Engineer: The target is the Holliday junction resolvase RecU from Bacillus cereus: MTIRYPNGKRYNQASQPHKTPIKKHTYSNRGMSLEEELNETNEYYLTHNIACVHKKPTPLQIVKVDYPARSAAVVKEAYFKQPSTTDYNGVYKGKYIDFEAKETKNKTSFPLQNFHLHQIEHMKQVIAHNGIAFVIIKFTLFDELYLLDAKHIIAFWNRQNTGGRKSITKEEIVEHGSLLSCGYHPRIDYIRVLDTVYFS

The starting nanobody, numbered sequentially, is: QVQLVESGGGMVQPGGSLRLSCAASGFTFGDYDMSWVRRAPGKGPEWVSYIDSDSDVKLYADSVKGRFTISRDNAKNTLYLQMNSLKPEDTALYYCARIDGVGLRIVYWGQGTQVTVSS

Analyst: All structures and outcomes here come from a prediction model rather than measurement, and real binding may differ.

Engineer: What do I99->D, G101->E and I106->M do in the binder's CDR3?

Analyst: Predicted affinity is lower. I99 lay against target N158 and I106 against target T162, while G101 grazed target K124. The mutant has no reliable placement, so no single swap can be blamed.

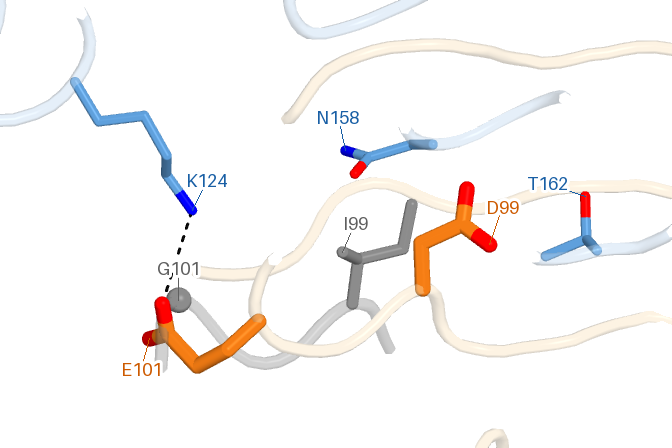
I99->D and G101->E, with old side chains gray, new ones orange, and target K124, N158 and T162 blue. Throughout, dashed lines are the polar contacts of just the one model drawn; the discussion ignores those that don't recur across predictions.

Engineer: And D33->Y in CDR1?

Analyst: It is a poorer predicted binder. D33 only brushed target N158, and the mutant's pose is too uncertain to explain the drop.

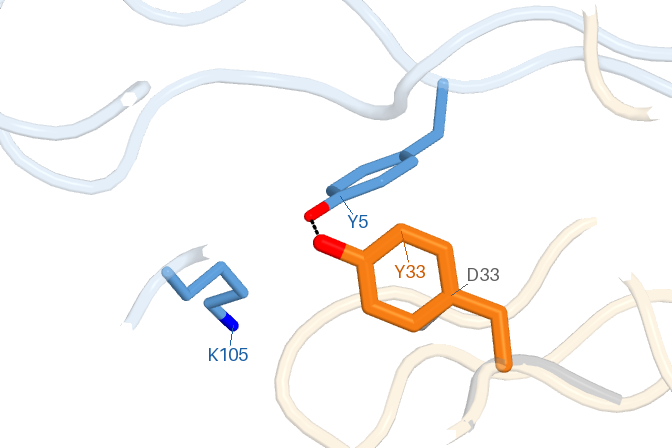
D33->Y, with the old binder overlaid on the new pose, beside target Y5 and K105.

Engineer: What about L104->S in CDR3?

Analyst: It ranks higher and becomes the template for further swaps. The leucine had no stable partner, and serine just grazes target N161. Shedding an unused hydrophobic side chain may help.

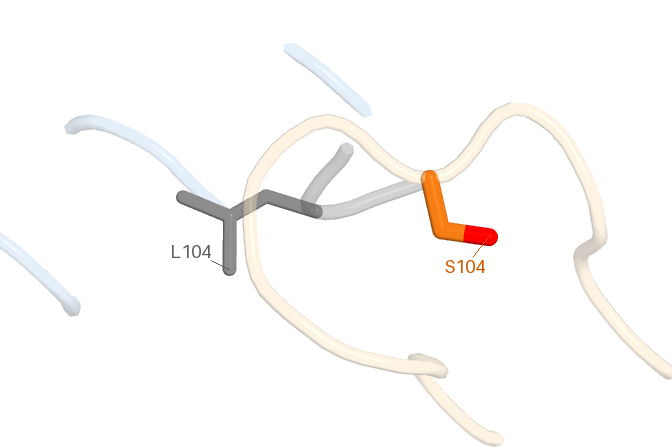
L104->S, with the old binder overlaid on the new pose.

Engineer: I99->L, in the same loop?

Analyst: Predicted affinity is about the same, so the template stays. Both isomers rest against target N158 and T162.

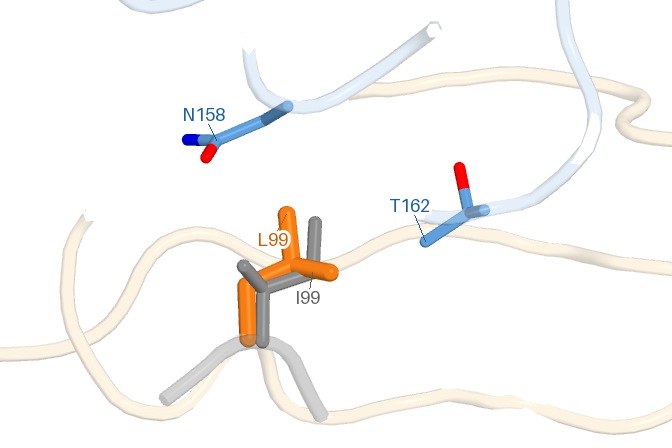
I99->L with target N158 and T162.

Engineer: How does G103->S fare?

Analyst: This mutant ranks lower. A faint contact shifts from target L117 to N161. Hydrogen bonds form elsewhere, but binder V102 leaves target L117, I120 and E121, which may outweigh them.

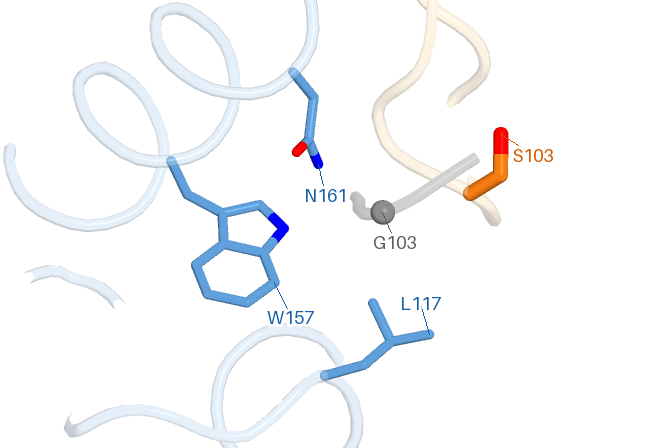
G103->S with target L117, W157 and N161.

Engineer: Take V57->H and L59->F in CDR2, plus G101->D.

Analyst: That is expected to be a far weaker binder. V57 sat against target K151, H152 and A155, and L59 against target A155, F156 and R159. Rings may crowd that helix, but there is no dependable pose, and G101->D could contribute.

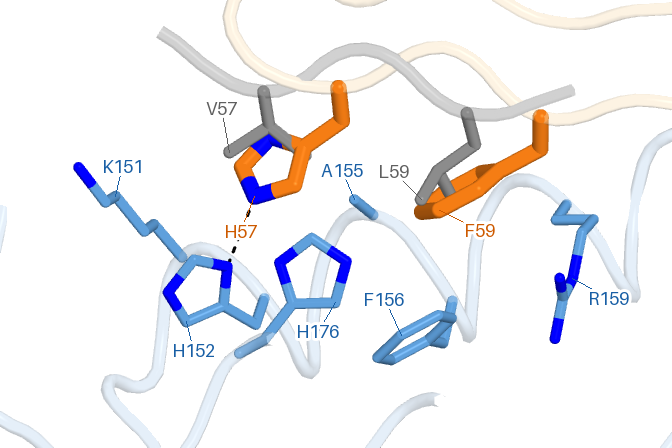
V57->H and L59->F with target K151, H152, A155, F156 and R159.

Engineer: What if I99->L comes with V102->I?

Analyst: Predicted affinity is higher, and both enter the template. L99 still meets target N158 and T162. Binder residue 102 keeps target K124 but trades L117, I120, E121 and W157 for Q125. Since I99->L alone was neutral, V102->I probably makes the difference, though the contacts don't show why.

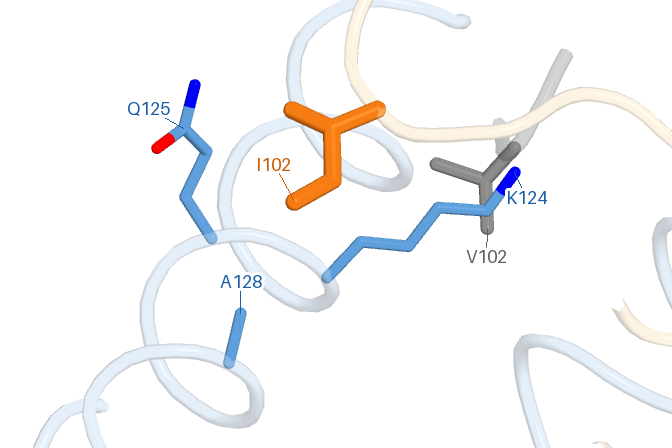
V102->I in overlay, with target K124, Q125 and A128.

Engineer: How about D33->Y, G103->D and I106->P?

Analyst: The mutant is a better predicted binder and becomes the template. Where D33 skimmed target I154 and N158, Y33 lies against K124 and I154. D103 grazes target Q125, and binder position 106 remains without a partner. Binder I102 leaves target K124, but D100 gains a salt bridge to that lysine and a hydrogen bond to target N158, while S104 hydrogen-bonds to target E121. D33->Y alone hurt the starting design, so its effect may depend on context.

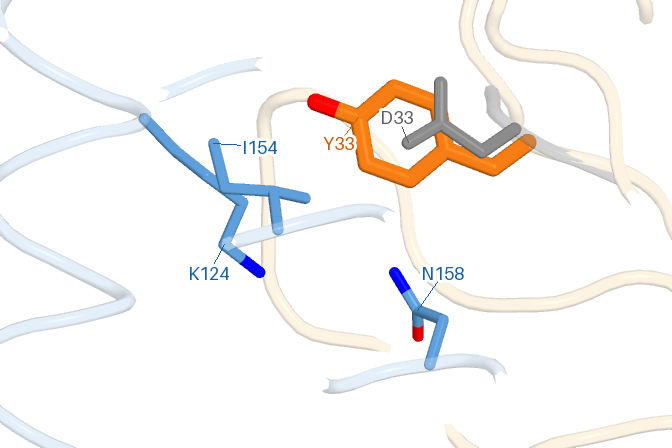
D33->Y with target K124, I154 and N158.

Engineer: What comes of Y50->S in CDR2, with G101->E and S104->R?

Analyst: It ranks far lower. Serine loses the tyrosine's hold on target A155 and N158. R104 lies on target L117 and W157 instead of bonding to E121. E101 pairs with target K124, while binder D100 loses both its bonds, perhaps because the two acids compete for one lysine.

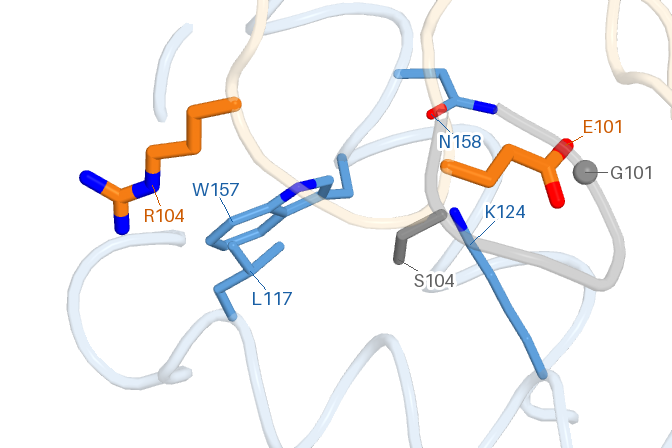
S104->R and G101->E in overlay, with target L117, K124, W157 and N158.

Engineer: And G101->E with S104->G?

Analyst: Predicted affinity is lower. E101 makes a backbone hydrogen bond to target K124, but glycine has no hydroxyl to offer target E121, and binder D100 again loses both bonds. Gains in CDR2 apparently don't compensate.

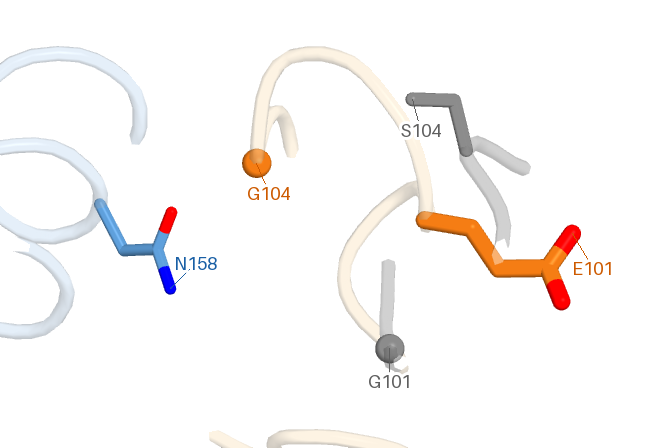
S104->G and G101->E in overlay, with target N158.

Engineer: Y33->D, G101->E and I102->V together?

Analyst: They give a poorer predicted binder. D33 hydrogen-bonds to target N158 in place of the ring's contact with K124 and I154. The shorter V102 loses target A128, E101 only brushes target E121 and K124, and binder D100's salt bridge disappears.

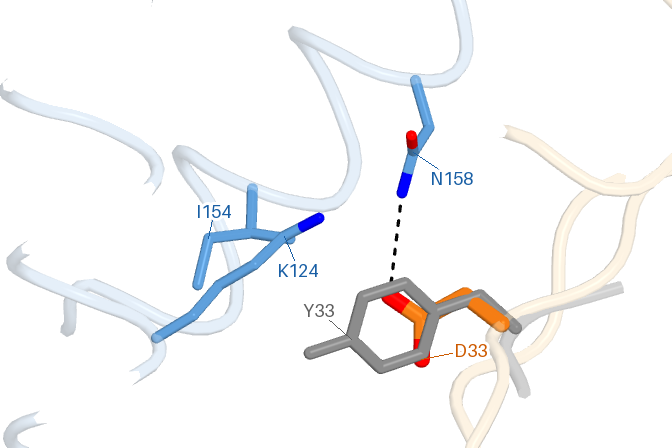
Y33->D with target K124, I154 and N158.

Engineer: What happens with D100->Q and S104->W?

Analyst: Predicted affinity is much lower. Neutral glutamine cannot form the salt bridge to target K124, and the bond to N158 goes too. W104 leans on target E121 and K124 without serine's hydrogen bond. Bulk seems a poor substitute for polar pairing on this charged helix.

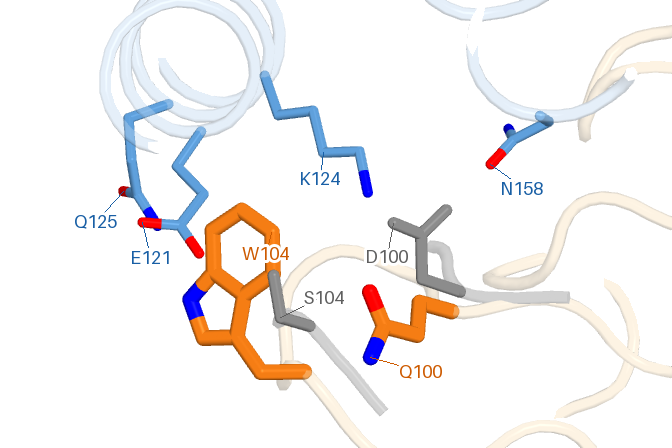
S104->W and D100->Q with target E121, K124, Q125 and N158.

Engineer: G101->K alone?

Analyst: It ranks about level, and the template is unchanged. Like glycine, lysine hardly meets target K124. Binder D100 keeps its bonds, while D54 and D56 lose their salt bridges to target K151 at no evident net cost.

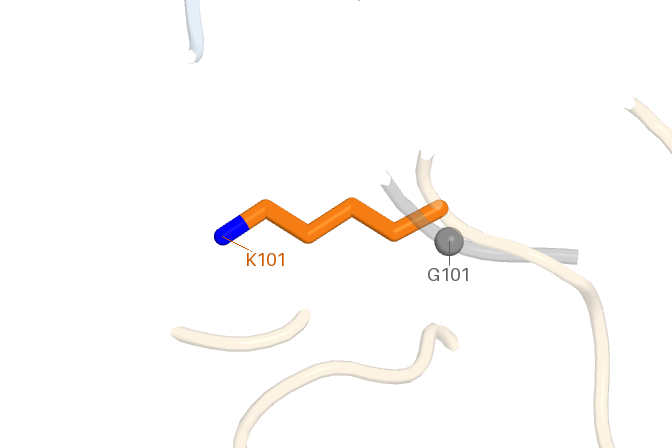
G101->K in close-up.

Engineer: What about Y33->L, with D54->W and D56->Q in CDR2?

Analyst: The result is a far poorer predicted binder. The swaps remove the ring that met target K124 and I154 and both acids paired with target K151. No trustworthy pose emerges to show which change matters.

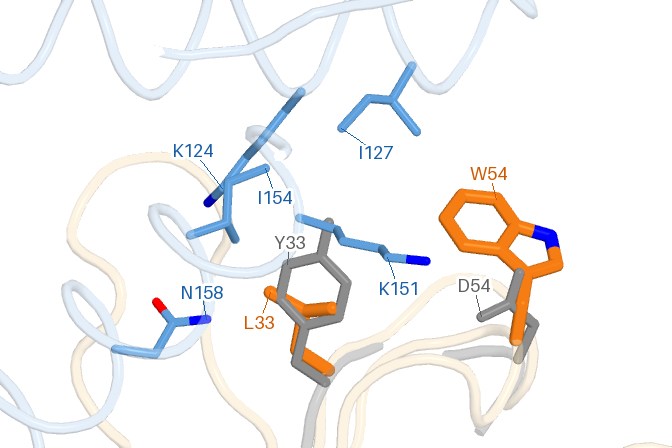
Y33->L and D54->W with target K124, I127, K151, I154 and N158.

Engineer: And D54->S by itself?

Analyst: Predicted affinity hardly moves, so the template keeps D54. Serine makes no lasting contact, and both salt bridges to target K151 vanish, again suggesting they are dispensable.

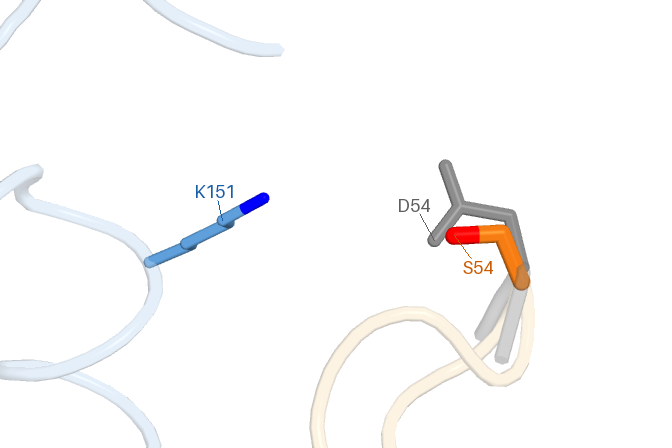
D54->S with target K151.

Engineer: How do L99->Q and G101->Y do?

Analyst: A weaker binder is expected. Q99 stays on target N158 and adds a hydrogen bond to its backbone. Y101 reaches target A128 and makes a backbone hydrogen bond to K124. Yet binder D100 and S104 lose their polar links, which plausibly costs more.

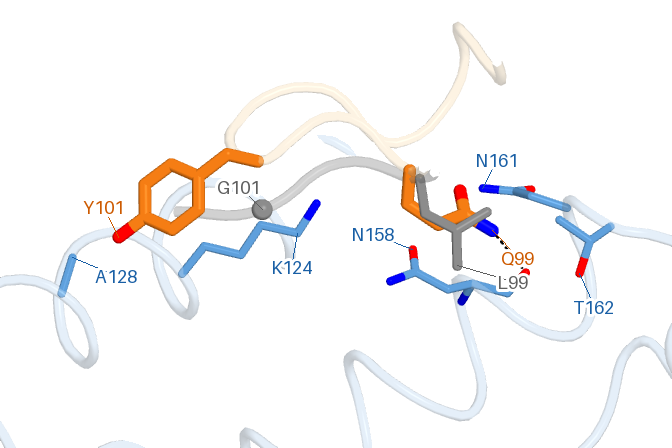
L99->Q and G101->Y in overlay, with target K124, A128, N158, N161 and T162.

Engineer: What does Y50->R do?

Analyst: It ranks much lower. The ring covered target A155 and N158, and the arginine mutant cannot be placed with confidence. A flat aromatic face probably suits that helix better than a flexible, charged chain.

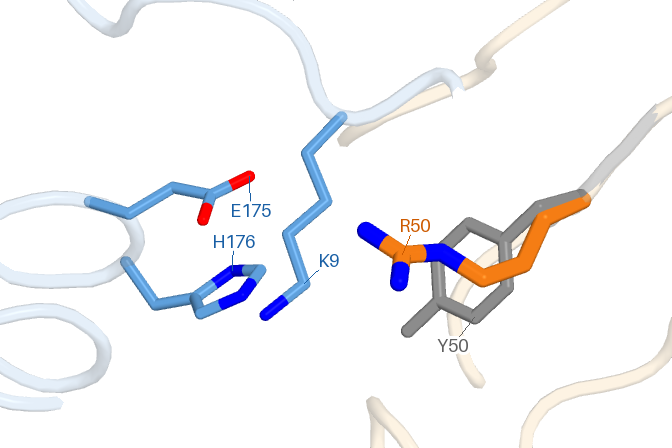
Y50->R in overlay, with target K9, E175 and H176.

Engineer: Which design is best overall?

Analyst: The template carrying D33->Y, I99->L, V102->I, G103->D, L104->S and I106->P. It ranks far higher than the start, and its predicted interface is moderately confident. Its sequence is: QVQLVESGGGMVQPGGSLRLSCAASGFTFGDYYMSWVRRAPGKGPEWVSYIDSDSDVKLYADSVKGRFTISRDNAKNTLYLQMNSLKPEDTALYYCARLDGIDSRPVYWGQGTQVTVSS

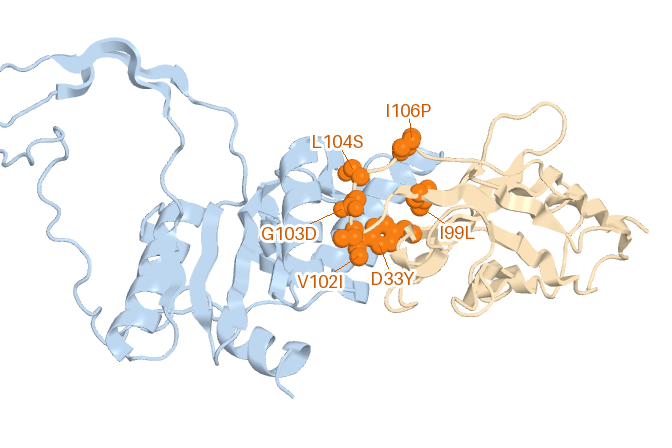
The final complex, with the target pale blue, the binder pale orange and changed side chains as orange spheres.

Engineer: So what does this target want from a binder?

Analyst: The predictions favor short polar side chains at two CDR3 positions: D100 for target K124 and N158, and S104 for target E121. Every mutant seen to lose D100's salt bridge ranks lower, although each carries several swaps.

They also favor aromatic rings, with Y33 on target K124 and I154, Y50 on target A155 and N158, and framework W47 and W109 around target T162. Aliphatic binder residues complete the surface: V57 and L59 along the target helix from K151 to F156, L99 on target N158, and I102 on target A128. Salt bridges to target K151 seem to matter less.

The predictions argue against replacing Y50 and, less cleanly, against bulky residues at binder positions 54, 57, 59 and 104. At binder position 101, glycine or lysine is tolerated, whereas an acid or tyrosine appears only in combinations that rank lower.